# Nanobody designs against a DUF3363 domain-containing protein

The target was a DUF3363 domain-containing protein from Hyphomonadaceae.

Target sequence: MRLEELRRAAAGETNQSGRKYAALETGERFEGVFERTADLAQGRMAIIANEKAFAMVPWRPDLERQRGRSLVIEARERGISWTLPGGRQRGIGR

Starting nanobody, numbered sequentially along the chain: QVKLQQSGGGLVQPGGSLRLSCAASESITGVYLMGWYRQAPGNQRELVATISSGGKINYADSVKGRFTISRDNAKNTVYLQMNNLEPGDTAVYYCNLDVLLPIYGDESYWGQGTQVTVSS

Computed backbone of the complex, before any changes:
């Protein structure tokens, strides 16, 4: 169902990158570069990757402006928040 | 149940080389990620190198250019060639296999661990 679609997309990303999927739970943080997007039936996802792993989070217009840049993602119950590395102000997103 | 048998390791001087092997007890169909992690005393287990079923390779920055991961599909075995070893490479090295099953969830298998010690 929805989880199966997400897992299938994550497996595809692992297969083409050699990186492990980091399935974030609410409150967990992930630092990486916004490298690419994946279009799922449930919506567009942003792929945030570092040397070890990648996360898949819902894409947003404010996040798109950070493509190619490093950022810290925090998983929230409804969506995400993000900040630039070094403790700078969090991004304005929904 | 897949079993992972590790071999290799040991004591080596700085600048030396070692080759680690990890054999899976059966062929793995579908999408997977296989590779090596290491853990030094007092530290968390960290990525060293992985290779996907699609042949894509990922290395930790600390080992790039010194370590090479490779795979022999006929033997269900991955290898880690470790060159120019440094004392900071001293750790227990664990082989890992993640089998990615979208319907059922991922299955993760670990080898028994092998000690690598780089000491003058």
């Amino acid at each position: 169902m929805r989880l199966e679609e997400l897992r299938r997309a994550a497996a595809g990303e692992t297969n083409q990158s050699g990186r492990k999927y980091a399935a974030l739970e609410t409150g967990e943080r992930f630092e990486g570069v916004f490298e690419r997007t994946a279009d799922l039936a449930q919506g567009r996802m942003a792929i945030i990757a570092n040397e070890k792993a990648f996360a898949m989070v819902p894409w947003r217009p404010d996040l798109e402006r950070q493509r190619g840049r490093s950022l810290v993602i925090e998983a929230r119950e409804r969506g995400i928040s993000w900040t630039l590395p070094g403790g700078r102000q969090r991004g304005i997103g929904r | 149940q897949v079993k992972l048998q590790q071999s290799g390791g040991g004591l080596v001087q700085p600048g030396g080389s070692l080759r680690l092997s990890c054999a899976a007890s059966e062929s793995i169909t579908g999408v997977y990620l296989m590779g090596w992690y290491r853990q030094a005393p007092g530290n968390q287990r960290e990525l060293v190198a992985t290779i996907s079923s699609g042949g894509k390779i990922n290395y930790a920055d600390s080992v790039k250019g010194r370590f090479t991961i490779s795979r022999d599909n006929a033997k269900n075995t991955v290898y880690l060639q470790m060159n120019n070893l440094e004392p900071g490479d001293t750790a227990v090295y664990y082989c890992n296999l993640d089998v990615l099953l979208p319907i059922y969830g991922d299955e993760s298998y670990w080898g028994q661990g092998t000690q690598v010690t780089v000491s003058s």

All structures and changes in binding were predicted computationally, and none was confirmed by measurement.

## The CDR loops around the target's Asn15 and Lys20

The design with asparagine in place of Ser52 and leucine in place of Gly54 was predicted to bind far more weakly than the starting nanobody. Both original CDR2 residues had hydrogen-bonded to the target's Asn15, and the variant found no reliable pose. Larger side chains may have crowded this turn.

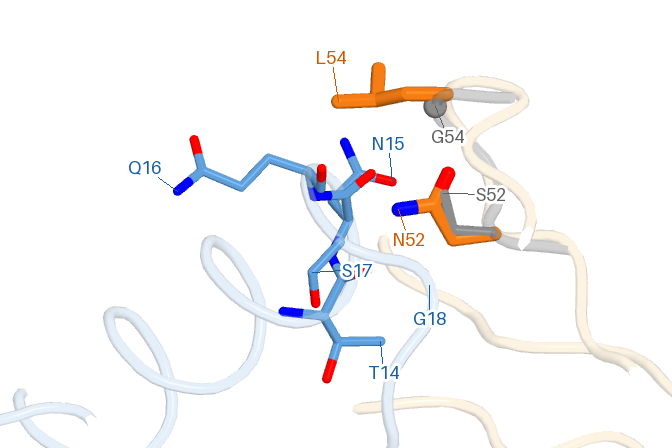
Asn52 and Leu54 overlaid on the earlier pose near the target's Asn15, with old side chains gray, new ones orange and target residues blue. Throughout, dashed lines are the polar contacts of just the one model drawn; the discussion ignores those that don't recur across predictions.

Asparagine in place of both Val31 and Lys56 was likely very detrimental to binding, by prediction. Val31 in CDR1 had rested against the target's Ala11 and Asn15, and Lys56 in CDR2 against its Gln16 and Ser17. The variant could not be placed confidently, and neither substitution was isolated.

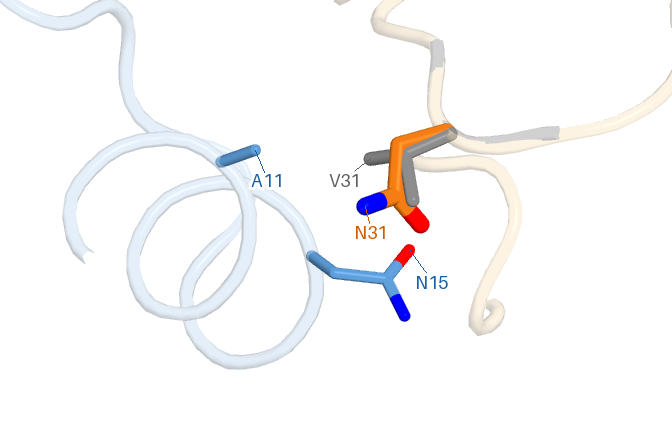
Asparagine in place of Val31, overlaid on the earlier pose by the target's Ala11 and Asn15.

In the calculations, aspartate in place of Leu33 appeared to compromise binding severely. This CDR1 leucine had nestled against the target's Thr14, Gly18 and Lys20, and no convincing complex formed without it. Despite the nearby lysine, a carboxylate probably could not replace that nonpolar packing.

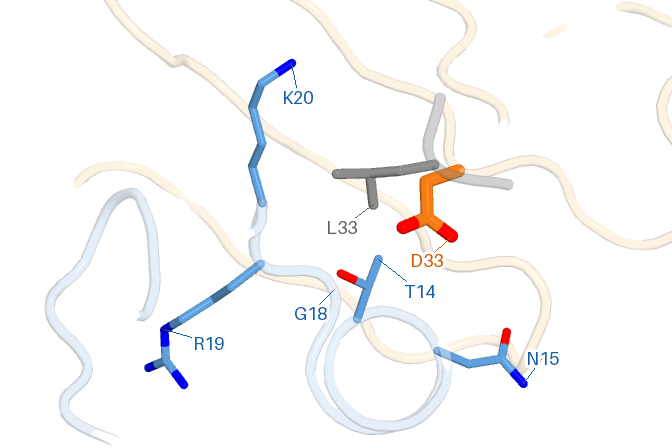
Aspartate in place of Leu33, overlaid on the earlier pose by the target's Thr14, Gly18 and Lys20.

With asparagine in place of Tyr59 and tyrosine in place of Asn96, predicted binding fell sharply. Tyr59 in CDR2 had only grazed the target's Glu51, and Asn96 in CDR3 its Lys20. Such slight contacts did not explain why the pose became uncertain.

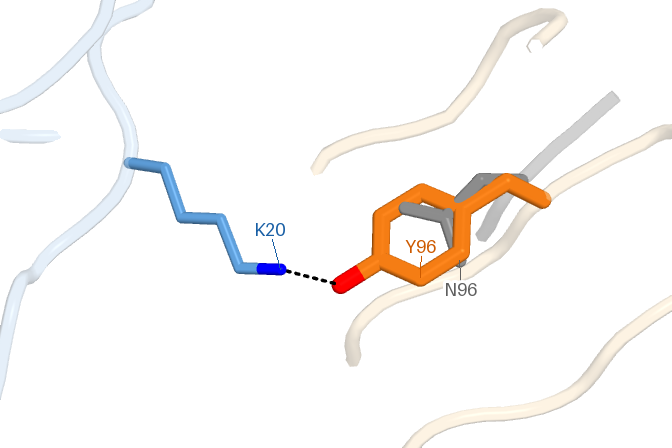
Tyrosine in place of Asn96, near the target's Lys20.

With tyrosine in place of Leu33 and arginine in place of Ile103, the modelled hold on the target loosened greatly, leaving no dependable pose. An aromatic ring may have overfilled the leucine's site beside the target's Gly18, but the pair also replaced the CDR3 isoleucine that lay against the target's Glu4.

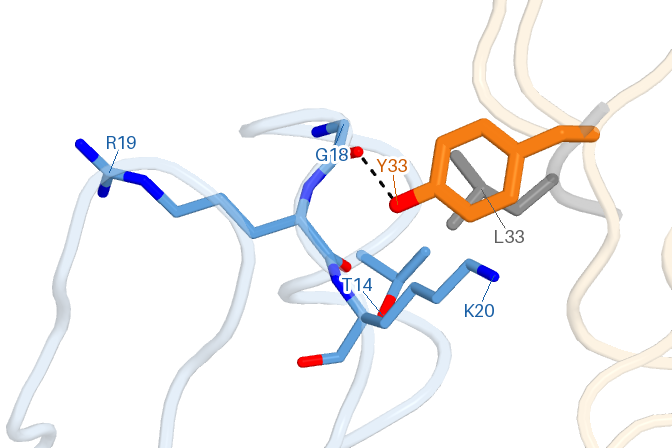
Tyrosine in place of Leu33, by the target's Thr14, Gly18, Arg19 and Lys20.

The design with tyrosine in place of Ser53 was a much weaker binder in prediction, with no settled pose. This CDR2 serine had hydrogen-bonded to the target's Asn15. Tyrosine also has a hydroxyl, but presumably held it too far out to serve.

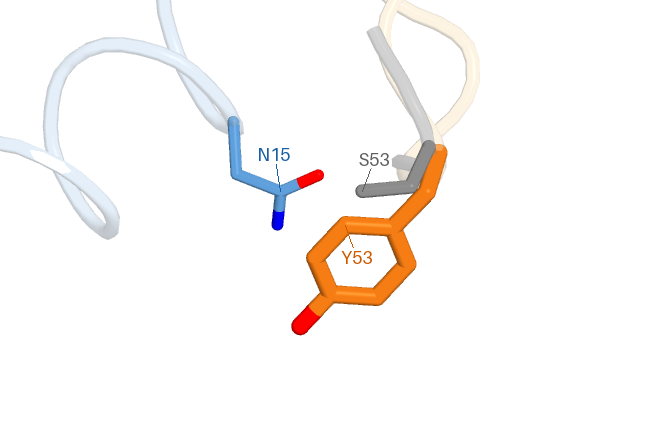
Tyrosine in place of Ser53, near the target's Asn15.

Histidine in place of Thr50, with isoleucine in place of Leu100, was predicted to be strongly detrimental. Thr50 in CDR2 had hydrogen-bonded to the backbone of the target's Gly18, while Leu100 in CDR3 covered its Ala11 and Thr14. No trustworthy pose emerged, and either change of shape could have been responsible.

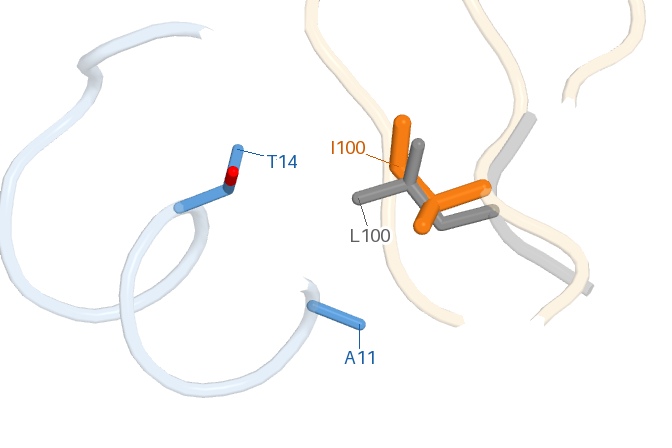
Isoleucine in place of Leu100, by the target's Ala11 and Thr14.

## CDR2 along the target's Asn15 to Gly18

Asparagine in place of Lys56, with isoleucine in place of Tyr59, appeared to boost computed binding, and this design became the current lead. Where lysine had only leaned on the target, Asn56 hydrogen-bonded to the backbone of its Asn15 while still touching its Gln16. Ile59 made no lasting contact. Elsewhere, the framework's Tyr37 and Leu47 gained packing on the target's Lys20 and Glu51, respectively, and the binder's Ser52 added a hydrogen bond to the target's Asn15. Neither substitution could be credited alone, but Asn31 now looked the likelier cause of the earlier setback involving Asn56.

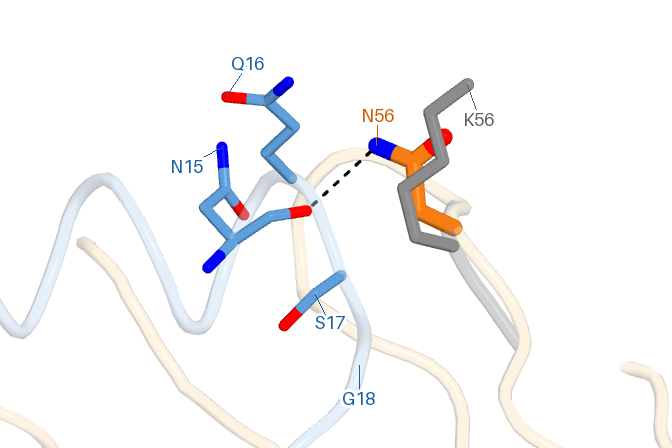
Asparagine in place of Lys56, beside the target's Asn15 to Gly18.

With alanine in place of Thr50, predicted binding stayed about level with the current lead. Alanine lost the hydrogen bond to the backbone of the target's Gly18, but the binder's Asn58 formed one there, perhaps compensating. Thr50 was retained.

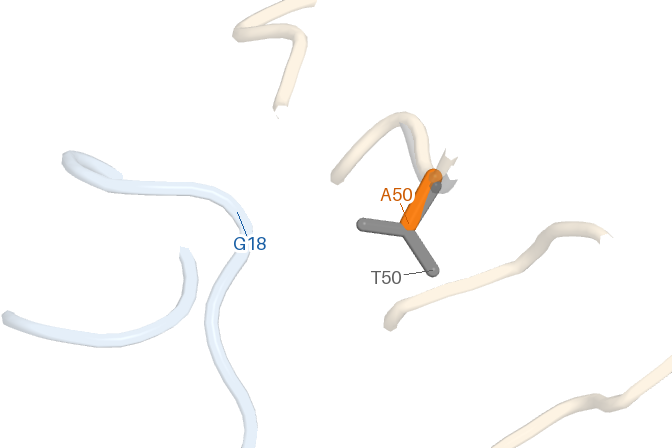
Alanine in place of Thr50, near the target's Gly18.

With leucine in place of Asn58, the predicted hold loosened drastically and the pose became unreliable. Asn58 had lain against the target's Gly18 and hydrogen-bonded to the backbone of its Glu51. Leucine, similar in size but nonpolar, probably could not bridge those two loop segments.

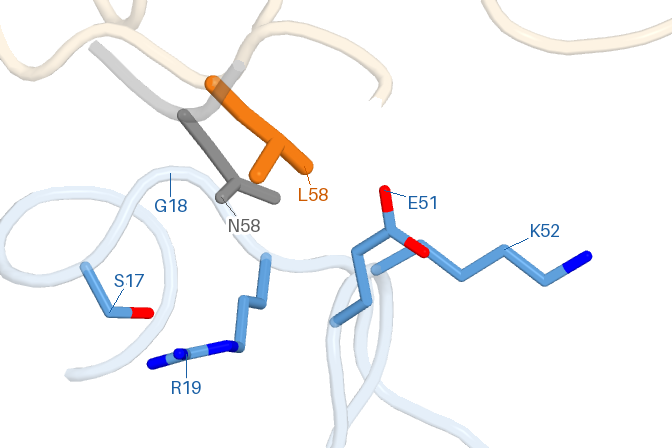
Leucine in place of Asn58, by the target's Gly18, Glu51 and Lys52.

## CDR3 and the neighbouring loops

The design with lysine in place of Ile103 was predicted to be a stronger binder and became the current lead, keeping Asn56 and Ile59. Isoleucine had packed against the target's Glu4, whereas lysine only brushed its Glu4 and Arg7. Longer-range attraction to the glutamate was possible, but the contacts did not explain the gain.

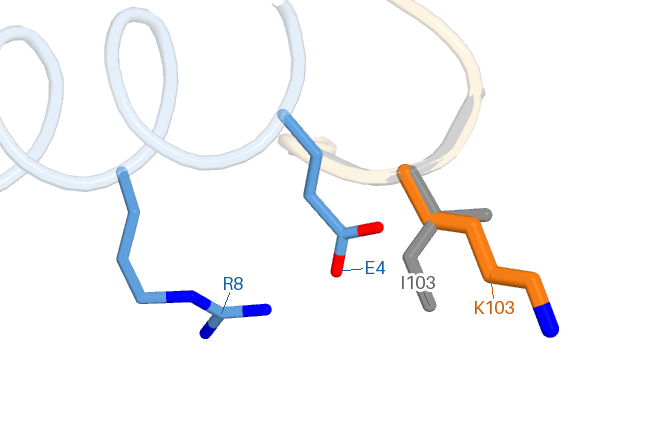
Lysine in place of Ile103, near the target's Glu4 and Arg8.

Threonine in place of Ser52, with tryptophan in place of Asp98, was expected to be highly detrimental, and gave no credible pose. Ser52 had hydrogen-bonded to both the backbone and side chain of the target's Asn15, where an added methyl might not fit. Tryptophan also removed the salt bridge from CDR3 to the target's Lys20.

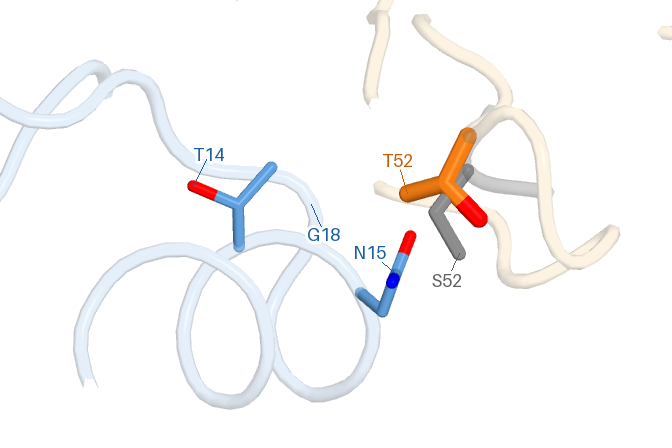
Threonine in place of Ser52, by the target's Thr14, Asn15 and Gly18.

In the modelling, asparagine in place of Lys103 appeared to compromise binding. Like lysine, it only skimmed the target's Glu4 and Arg7, and it also grazed the target's Arg8. With the contacts so similar, loss of the positive charge was a plausible cause.

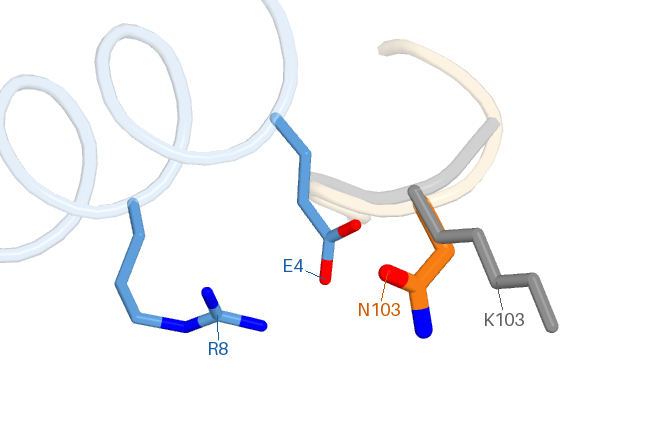
Asparagine in place of Lys103, near the target's Glu4 and Arg8.

With tyrosine in place of Ser53 and leucine in place of Tyr104, predicted binding dropped steeply and no firm pose remained. Tyr104 had scarcely reached the target's Arg7. Tyr53 had already been damaging alone, so disruption at the target's Asn15 was probably enough.

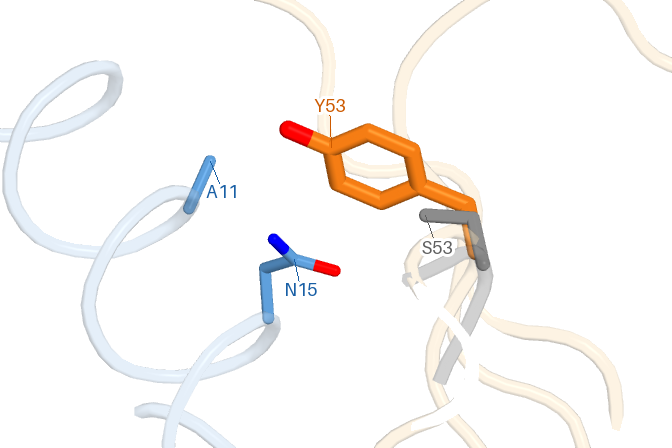
Tyrosine in place of Ser53, near the target's Ala11 and Asn15.

With isoleucine in place of Leu33, the computed hold loosened. Isoleucine met the same target residues, Thr14, Gly18, Arg19 and Lys20. However, the binder's Leu47 lost its packing on the target's Glu51, and its Ser52 lost one hydrogen bond to the target's Asn15. Branching nearer the backbone may have shifted how the nanobody sat.

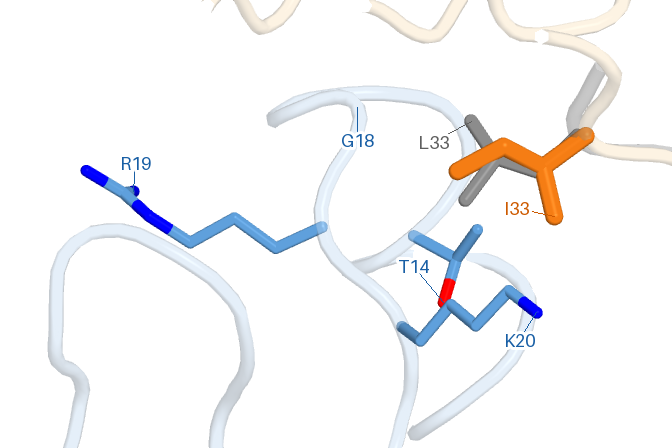
Isoleucine in place of Leu33, by the target's Thr14, Gly18, Arg19 and Lys20.

The design with threonine in place of Asn58 and phenylalanine in place of Leu100 was predicted to bind far more weakly. Thr58 hydrogen-bonded to the target's backbone at Ser17 and Gly18 instead of Glu51, and Phe100 kept the target's Thr14 but lost its Ala11. The binder's Asn56 gained contacts with the target's Gln16 and Ser17, but the added contacts of the binder's Tyr37, Leu47 and Ser52 disappeared. New hydrogen bonds apparently did not offset these losses.

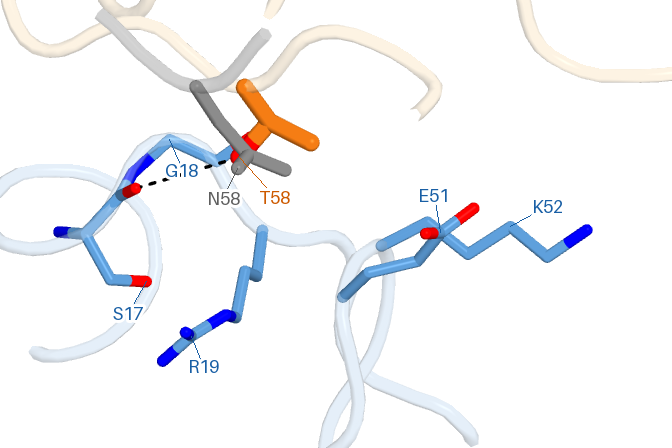
Threonine in place of Asn58, by the target's Ser17, Gly18 and Glu51.

Tryptophan in place of Pro102, with tyrosine in place of Lys103, was likely very detrimental according to the prediction. Proline had packed against the target's helix at Arg7 and Arg8, with a backbone hydrogen bond to the former. Trp102 only grazed that Arg7, Tyr103 made no stable contact, and the binder's Ser52 lost a hydrogen bond to the target's Asn15. Losing proline's rigidity may have let CDR3 drift.

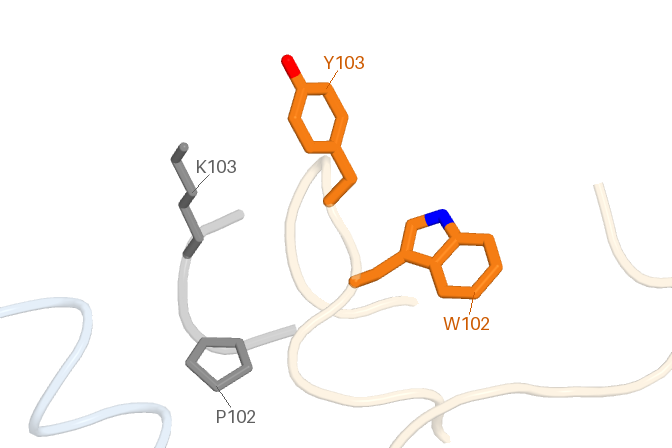
Tryptophan in place of Pro102 and tyrosine in place of Lys103, with the old binder overlaid on the new pose and no target residue close enough to draw.

In the calculations, valine in place of Ile57 appeared neutral and was not carried forward. Both side chains made only glancing contact with the target's Ser17, so one carbon probably mattered little at this CDR2 position.

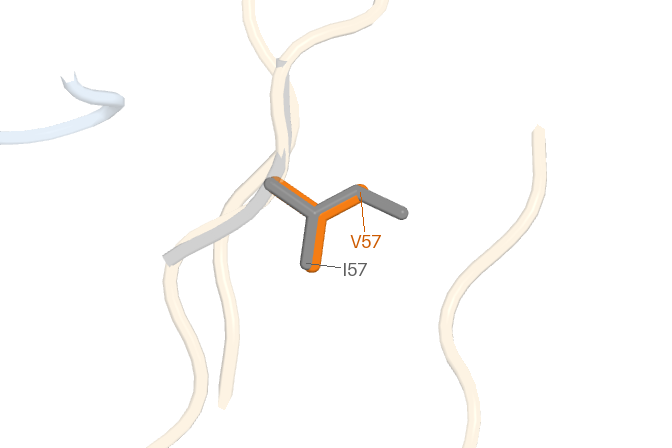
Valine in place of Ile57, with no target residue close enough to draw.

With isoleucine in place of Asn96, predicted binding went down sharply. In the current lead, Asn96 hydrogen-bonded to the target's Lys20, whereas isoleucine made no persistent contact. The added contacts of the binder's Tyr37, Leu47 and Ser52 also vanished, suggesting that a polar partner for this lysine helped seat the whole nanobody.

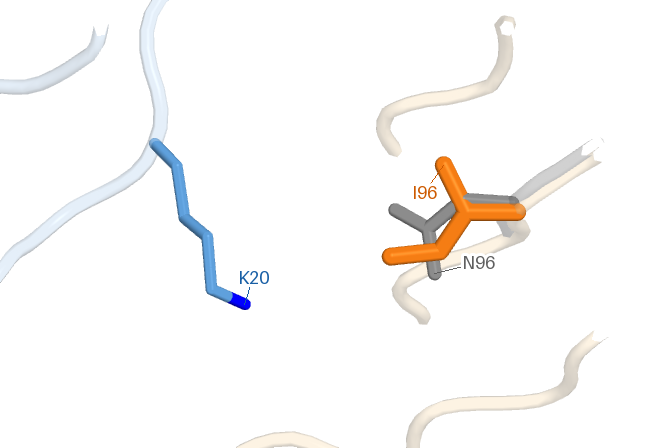
Isoleucine in place of Asn96, near the target's Lys20.

## The interface as a whole

The best design carried asparagine in place of Lys56, isoleucine in place of Tyr59 and lysine in place of Ile103. It was predicted to bind better than the starting nanobody, with a moderately confident interface.

Final sequence: QVKLQQSGGGLVQPGGSLRLSCAASESITGVYLMGWYRQAPGNQRELVATISSGGNINIADSVKGRFTISRDNAKNTVYLQMNNLEPGDTAVYYCNLDVLLPKYGDESYWGQGTQVTVSS

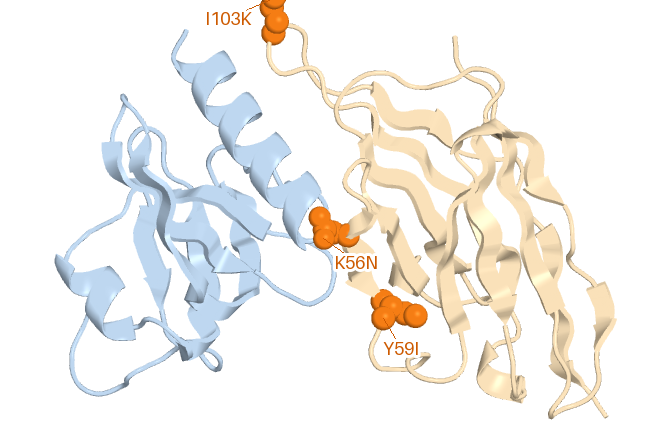
The whole final complex, with the target pale blue, the binder pale orange and the substituted side chains as orange spheres.

The predictions favored small or polar residues around the target's Asn15, namely the binder's Ser52, Ser53, Gly54 and Asn56. At the target's Lys20 they favored the binder's Asp98 for a salt bridge and Asn96 for a hydrogen bond, with Asn58 reaching the target's Glu51 backbone.

Nonpolar packing came from the binder's Leu33, where even isoleucine fell short, and from its Val31, Leu100 and Pro102 along the target's helical surface, supported by the framework's Tyr37 and Leu47. Lysine was preferred at binder position 103, while positions 50 and 57 tolerated smaller residues.

The predictions argued against aspartate at binder position 33, tyrosine at 53 and nonpolar replacements at 58 or 96. Every design that introduced an aromatic ring fared much worse, though most carried a second substitution.